The target, a bacterial TfoX C-terminal domain-containing protein: MKLTEMRNIGKEMANKLHSIGITTPEELQLAGSKEAFLRLRLTHENVCLVHLYALHGAIENLDYNQLPEKTKQELKSFSDQLK

The starting design, an 87-residue minibinder: HKPPLTKLPVIARENGEEKMKISLIANPEEVWVFVFVDGELEHVIKLELKDAKRVERILREARRKGATLSDLKEAAEEILEIKREEQ

The two are predicted to dock like this:
């Protein structure tokens, strides 16, 4: 299974993940959304909260626009810590 | 683009399950340490570049000792102390 076959993961996101050594859905699941997000943020410009939502949703098989509110609050709190 | 200067994380496992992980993630401008406990991110630590080698030594030592849960707890405490010294 390719990264681009995961929910929320298009070609551009998959290319970014390849740049940090994540090339498969299993590797993304093992890294987790928060570590992957930070590694992306430190490697690329314009990595923002929506990317974290997309990564989390990909791992949990949920649309990034329809994450539970508790989950969005937790992800936002994490993202704010990196600012 | 350039990839960040990332070392392999140090991971303590018990019965094949990750109990603690410490990741040093850096590029030429920023140094971060992430500490995960039972899969949850417990600490997000931004450090000055000059302290990256100290953190590398701490993690290398924890790995050399066997990367037990106790070793990683000690390493995390040492890294947090470095952060306190910077402030």
């Amino acid at each position: 299974m390719k990264l681009t076959e995961m929910r929320n993961i298009g070609k551009e996101m998959a290319n970014k993940l390849h740049s940090i050594g994540i090339t498969t859905p299993e590797e993304l699941q093992l890294a987790g959304s928060k570590e992957a997000f930070l590694r992306l943020r430190l490697t690329h410009e314009n990595v923002c909260l929506v990317h974290l939502y997309a990564l989390h949703g990909a791992i949990e098989n949920l649309d990034y626009n329809q994450l539970p509110e508790k989950t969005k609050q937790e992800l936002k709190s994490f993202s704010d810590q990196l600012k | 683009h350039k990839p960040p200067l990332t070392k392999l994380p140090v991971i303590a496992r018990e019965n094949g399950e990750e109990k603690m992980k410490i990741s040093l993630i850096a590029n030429p401008e920023e140094v971060w340490v992430f500490v995960f406990v039972d899969g949850e991110l417990e600490h997000v630590i931004k450090l000055e570049l000059k302290d990256a080698k100290r953190v590398e030594r701490i993690l290398r030592e924890a790995r050399r000792k066997g990367a037990t849960l106790s070793d990683l707890k000690e390493a995390a405490e040492e890294i947090l102390e470095i952060k306190r010294e910077e402030q």

The site was mostly helical. Target Leu38, Leu42, Phe78 and Leu82 formed a hydrophobic patch, accompanied by the charged Lys34, Glu35, Arg39 and Arg41 and the polar Thr43 and Gln81. The binder met it with several strands and its N-terminal loop. All structures and binding effects described here were computed, so they are predictions rather than measurements. Each trial was compared with the parent sequence, meaning the best design up to that point.

Trial 1 was Pro4Tyr + Glu30Asp + Phe34Trp. Pro4 had rested on target Thr43, Glu30 had paired with target Arg41 and touched Leu42, and Phe34 had lain against target Leu38 and Phe78. The variant ranked far worse and could not be placed reliably. A shorter acid or a bulkier ring might have spoiled the fit, but their effects could not be separated.

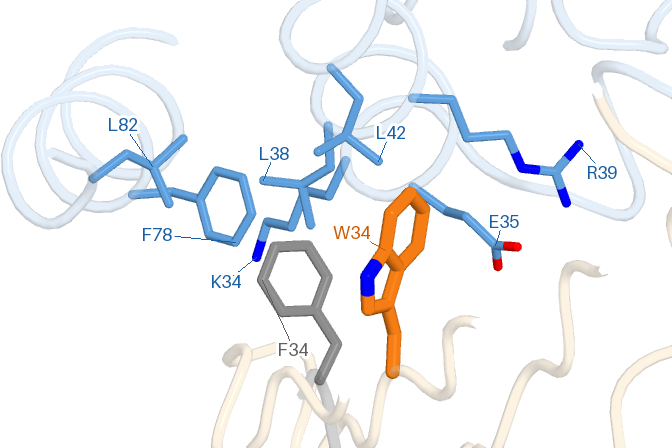
Phe34Trp, with the old side chain gray, the new one orange, and target residues including Leu38 and Phe78 blue. Only one of the repeated predictions is pictured each time, with dashes for its possible hydrogen bonds; only those that persist from model to model count as bonds in the text.

Trial 2 combined Ser23Ala + Asn27Asp + Glu40Tyr. Ser23 had grazed target Glu35, Asn27 had hydrogen-bonded to the backbone of target Leu42, and Glu40 had no steady partner. The edits were predicted to impair binding severely, leaving no dependable pose. Aspartate cannot donate a hydrogen bond as asparagine does, which may have contributed.

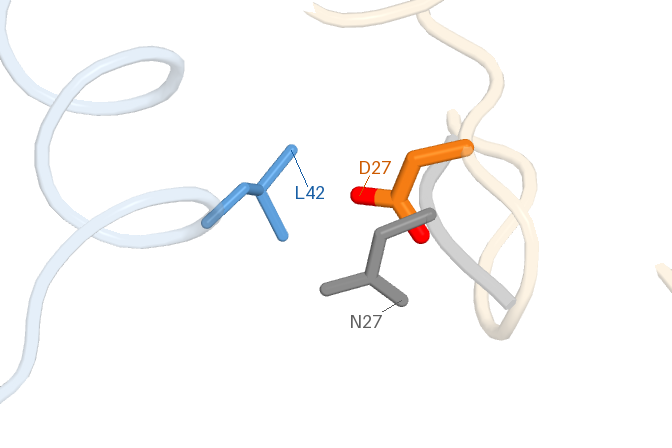
Asn27Asp beside target Leu42.

In trial 3, Pro4Gln + Lys21Asn + Asn27Tyr replaced the proline on target Thr43, the lysine salt-bridged to target Glu35, and the asparagine bonded to target Leu42. It came out far behind in the prediction. No convincing complex emerged, plausibly because two polar anchors went at once.

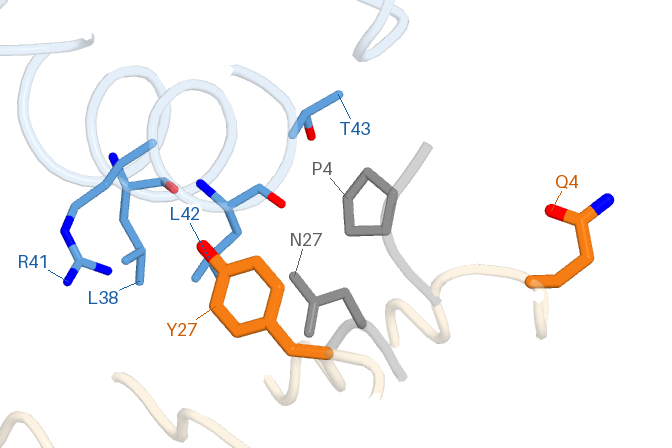
Asn27Tyr and Pro4Gln, overlaid on the parent pose, near target Leu42 and Thr43.

Trial 4 was Glu40Lys + Leu41Met. Glu40 had made no lasting contact, while Leu41 had leaned on target Phe78. The ranking was essentially unchanged, and the parent sequence was kept. Lys40 also found no partner, Met41 touched target Lys34 and Phe78, and binder Val44 reached that phenylalanine too. Methionine seemed an adequate hydrophobic substitute.

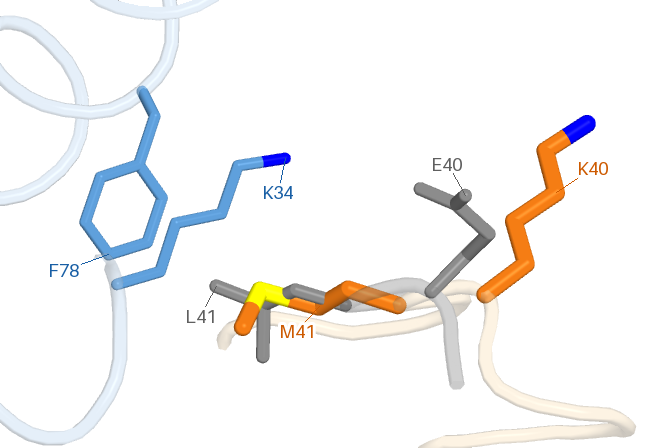
Leu41Met and Glu40Lys with target Lys34 and Phe78.

Trial 5 made the single edit Trp32Leu, where the indole had covered target Leu38, Leu42 and Leu82. The variant was predicted to bind far worse and had no reliable placement. Leucine, though hydrophobic, was probably too small to span the patch.

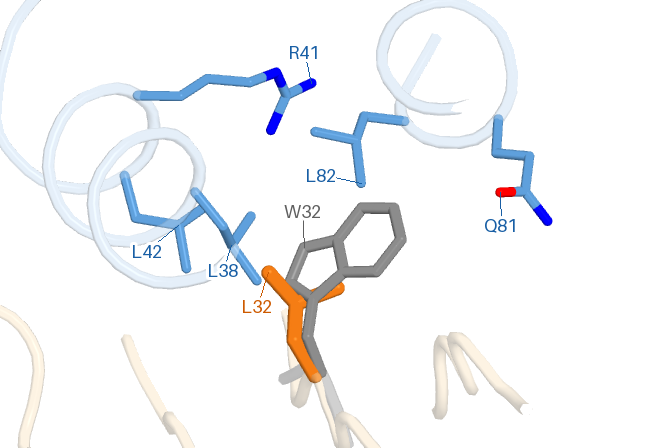
Trp32Leu, overlaid on the parent pose, facing target Leu38, Leu42 and Leu82.

Trial 6, His1Tyr + Trp32Glu, changed the same tryptophan and a histidine that had touched target Thr43. It underperformed badly in silico. Tyr1 lay against target Ser19 and His44, while Glu32 touched target Leu42 and paired with Arg41, a salt bridge that binder Glu30 lost. Binder Lys7 and Phe36 gained contacts, but these apparently could not offset putting a charge against the leucine patch.

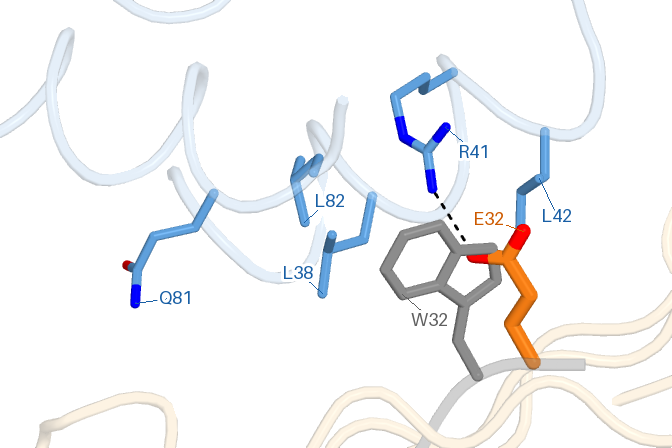
Trp32Glu with target Leu38, Arg41, Leu42 and Leu82.

In trial 7, Asn27Phe replaced the amide bonded to the backbone of target Leu42. It ranked worse. The ring settled on target Thr43 and the binder shifted, making some new contacts but losing those of its Glu30 with target Arg41 and Leu42. The hydrogen bond had likely helped hold the binder in register.

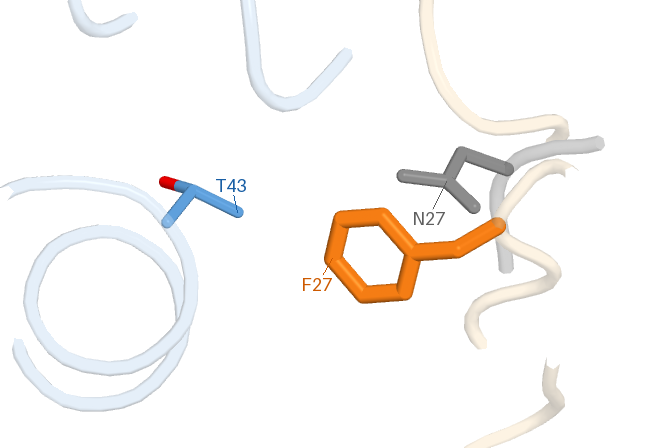
Asn27Phe by target Thr43, with the parent overlaid on the variant's pose.

Trial 8 was Ile25Lys + Glu30Asp. Ile25 had nestled among target Glu35, Leu38 and Arg39, and Glu30 had bridged to target Arg41. The pair was predicted to impair binding greatly, and the pose became uncertain. Lysine may have suited that partly buried position poorly, or aspartate may have fallen short of the arginine.

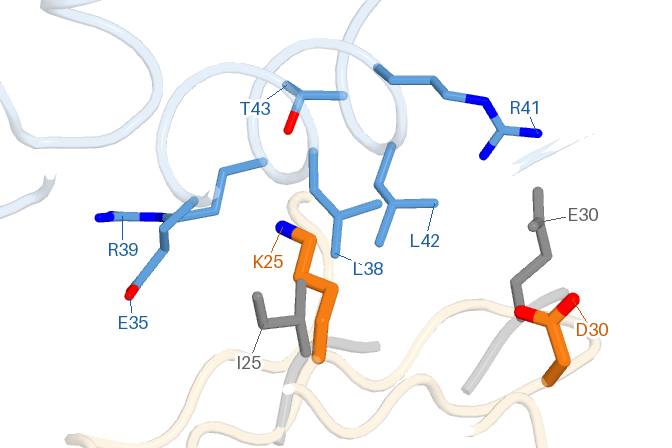
Ile25Lys and Glu30Asp, overlaid on the parent pose, with target Glu35, Leu38, Arg39 and Arg41.

Trial 9, Lys2Tyr, altered a loop residue that had only brushed target Thr43. It ranked far worse, with no trustworthy pose. So light a contact did not explain so large an effect.

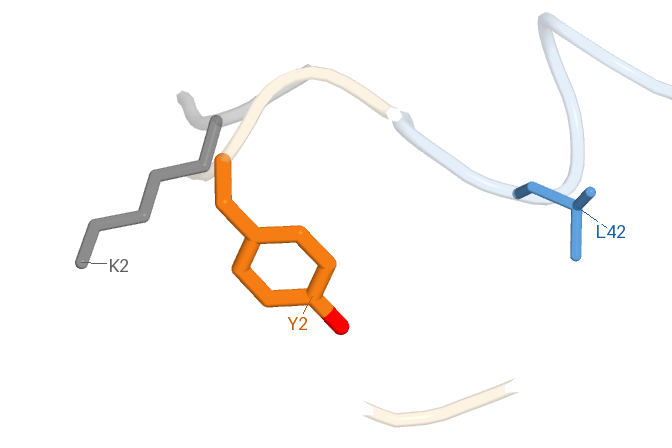
Lys2Tyr near target Leu42.

Trial 10 reversed the charge of that same lysine with Lys2Glu. The prediction put it far behind and again could not settle the binder on the target. The contacts offered no explanation here either.

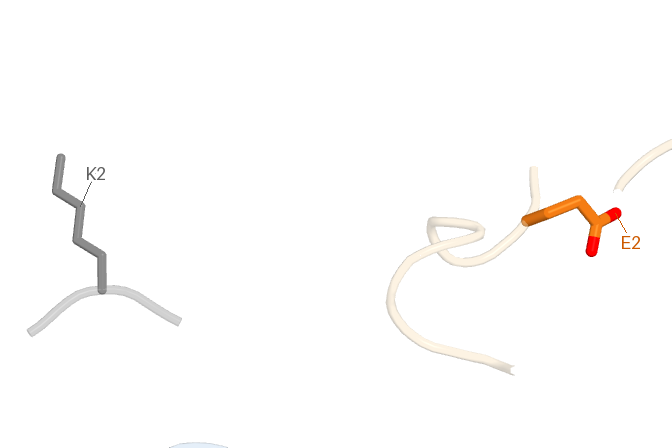
Lys2Glu, overlaid on the parent pose, with no target residue near enough to draw.

Trial 11, Lys21Leu + Glu30Pro, replaced the residues salt-bridged to target Glu35 and Arg41, respectively. The variant was predicted to bind much worse and lacked a well-defined complex. Losing both charge pairs was a likely cause, and proline may also have distorted its strand.

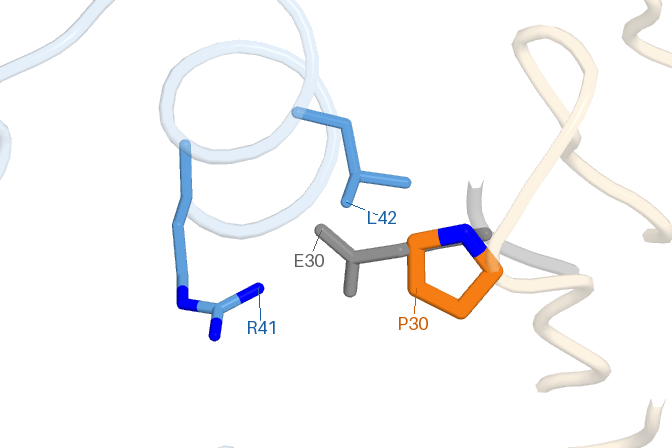
Glu30Pro, overlaid on the parent pose, beside target Arg41 and Leu42.

Trial 12 was Phe34Asn + Glu40Ile. Phe34 had contacted target Leu38 and Phe78, whereas Glu40 had no regular partner. It underperformed by a wide margin in silico, with no reliable docking. A polar amide facing two hydrophobic side chains was the more obvious suspect.

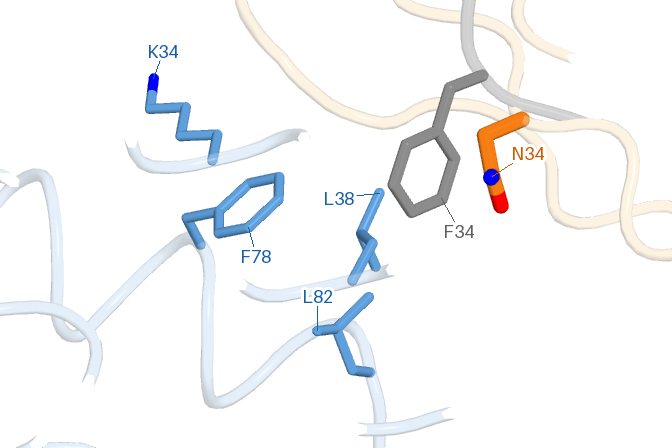
Phe34Asn among target Lys34, Leu38, Phe78 and Leu82.

In trial 13, Glu30Ile + Trp32Ala + Phe34Val changed three residues of one strand, which together had engaged target Arg41 and the hydrophobic patch. It ranked far worse. The binder adopted a different pose, with Ile30 on target Leu42, Ala32 scarcely reaching that leucine, and Val34 on target Leu38. These side chains probably covered too little of the patch, and none could form a salt bridge.

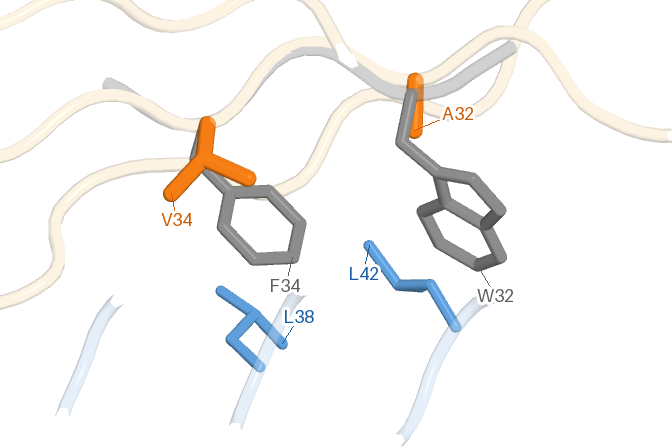
Phe34Val and Trp32Ala by target Leu38 and Leu42, with the parent overlaid on the variant's pose.

Trial 14 was His1Ser + Ile25Val + Val44Leu. His1 had touched target Thr43, Ile25 had met target Glu35, Leu38 and Arg39, and Val44 had rested on target Gln81. The variant was predicted to bind far better and became the parent sequence. Ser1 made no steady contact, Val25 kept the isoleucine's partners, and Leu44 reached target Phe78 as well as Gln81. Binder Phe34 gained target Lys34, while binder Trp32 lost target Leu42. Leucine's longer reach was a plausible contributor, though no edit was tested alone.

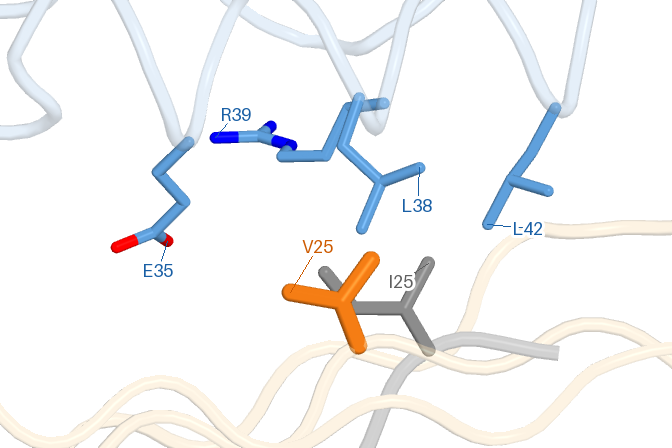
Ile25Val among target Glu35, Leu38, Arg39 and Leu42.

Trial 15 was Lys2Tyr + Trp32Thr. In the new parent sequence, Lys2 had lain against target Thr43 and His44, and Trp32 against target Leu38 and Leu82. The pair came out far behind in the prediction, without a credible pose. Threonine presumably could not cover what the indole had, and Lys2Tyr had already fared poorly alone.

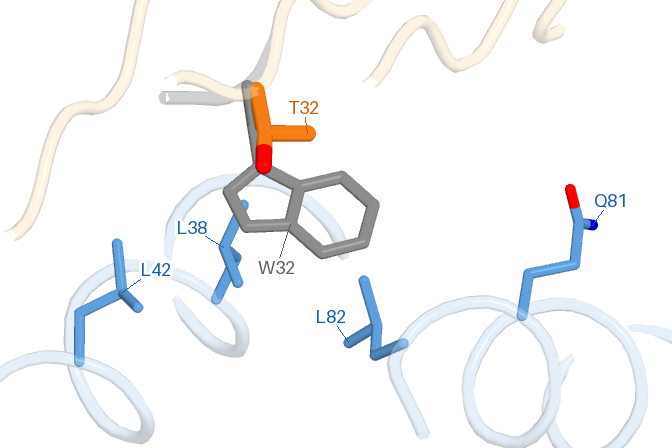
Trp32Thr, overlaid on the parent pose, facing target Leu38, Leu42 and Leu82.

Trial 16 combined Lys21Val + Phe34Ala + Leu44Gln. Lys21 had paired with target Glu35, Phe34 had touched target Lys34, Glu35, Leu38 and Phe78, and Leu44 had met target Phe78 and Gln81. The edits were predicted to impair binding sharply. The placement became unreliable, perhaps because a salt bridge and hydrophobic cover disappeared together.

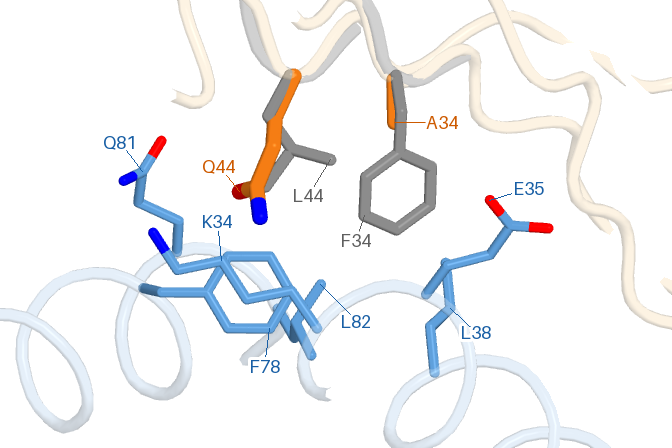
Phe34Ala and Leu44Gln, overlaid on the parent pose, with target Leu38, Phe78 and Gln81.

Trial 17 was Glu30Asp + Trp32Ser + Leu41Met. Glu30 had engaged target Arg41 and Leu42, Trp32 target Leu38 and Leu82, and Leu41 target Lys34 and Phe78. It ranked far worse. The binder shifted, Asp30 and Ser32 held no steady contacts, Met41 only skimmed the surface, and binder Asn27 lost its hydrogen bond. Since Leu41Met had been tolerated in trial 4, the other two edits were the likelier causes.

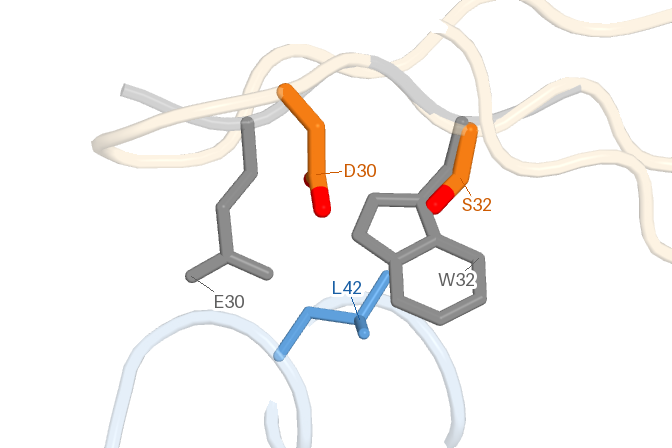
Trp32Ser and Glu30Asp by target Leu42, with the parent overlaid on the variant's pose.

In trial 18, Phe34Leu replaced the ring lying against target Lys34, Glu35, Leu38 and Phe78. It outperformed the parent sequence in silico and was carried forward. Leu34 retained target Glu35, Leu38 and Phe78. No added contact explained the gain, but leucine may have fitted the space more comfortably while remaining hydrophobic.

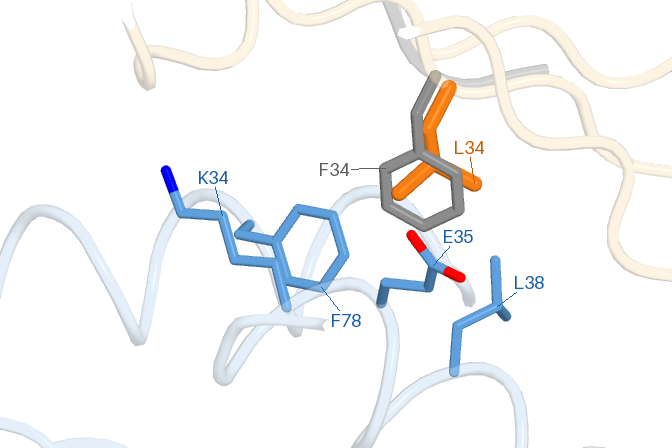
Phe34Leu among target Lys34, Glu35, Leu38 and Phe78.

Trial 19 was Lys2Leu + Lys7Val. In this parent sequence, Lys2 had just grazed target Thr43, and Lys7 had no consistent partner. The edits were predicted to improve binding and were kept. Leu2 met target His44 and Val7 met target Arg39, while binder Pro3 gained target Thr43 and binder Leu5 gained target Ile20 and Arg39. The N-terminal segment seemed to lie more closely on the target, though either edit could have been responsible.

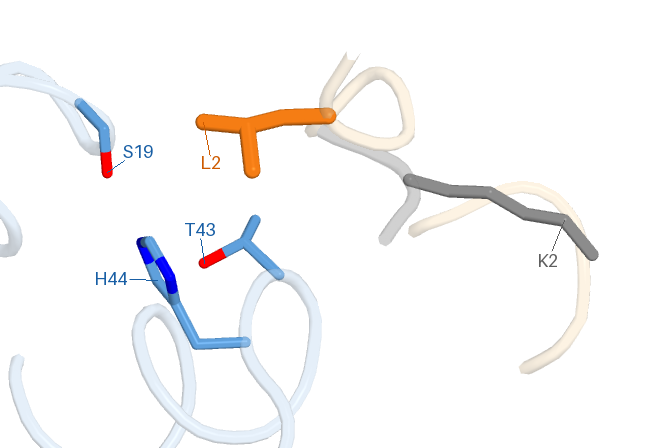
Lys2Leu near target Ser19, Thr43 and His44.

The best design overall carried His1Ser + Lys2Leu + Lys7Val + Ile25Val + Phe34Leu + Val44Leu. It ranked far better than the start, with a confidently predicted interface.

Its sequence: SLPPLTVLPVIARENGEEKMKISLVANPEEVWVLVFVDGELEHLIKLELKDAKRVERILREARRKGATLSDLKEAAEEILEIKREEQ

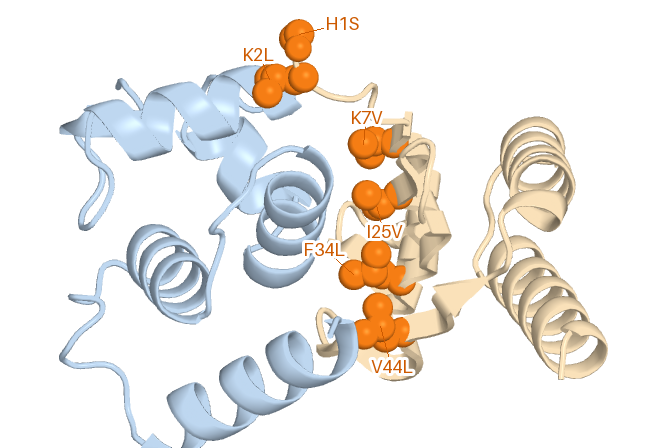
The final complex, with the target pale blue, the binder pale orange, and side chains that differ from the start as orange spheres.

Against this target, the predictions favored a hydrophobic strand face held in place by polar anchors. Binder Trp32 spanned target Leu38, Leu42 and Leu82, and even leucine could not replace it. Around it, the best design used aliphatic side chains: Val25 and Leu34 against target Leu38, and Leu41 and Leu44 against target Phe78, with methionine apparently tolerated at binder position 41. The anchors were binder Lys21 to target Glu35, binder Glu30 to target Arg41, and binder Asn27 to the backbone of target Leu42, although only the asparagine was tested alone. Binder Leu2 and Val7, as a pair, were favored near target His44 and Arg39.

The predictions disfavored smaller or charged residues at binder position 32, phenylalanine at 27, and tyrosine or glutamate at 2. Less certainly, because the edits came in combinations, they also argued against removing either salt bridge, shortening Glu30, putting lysine at 25, or giving position 34 a very small, polar or oversized side chain.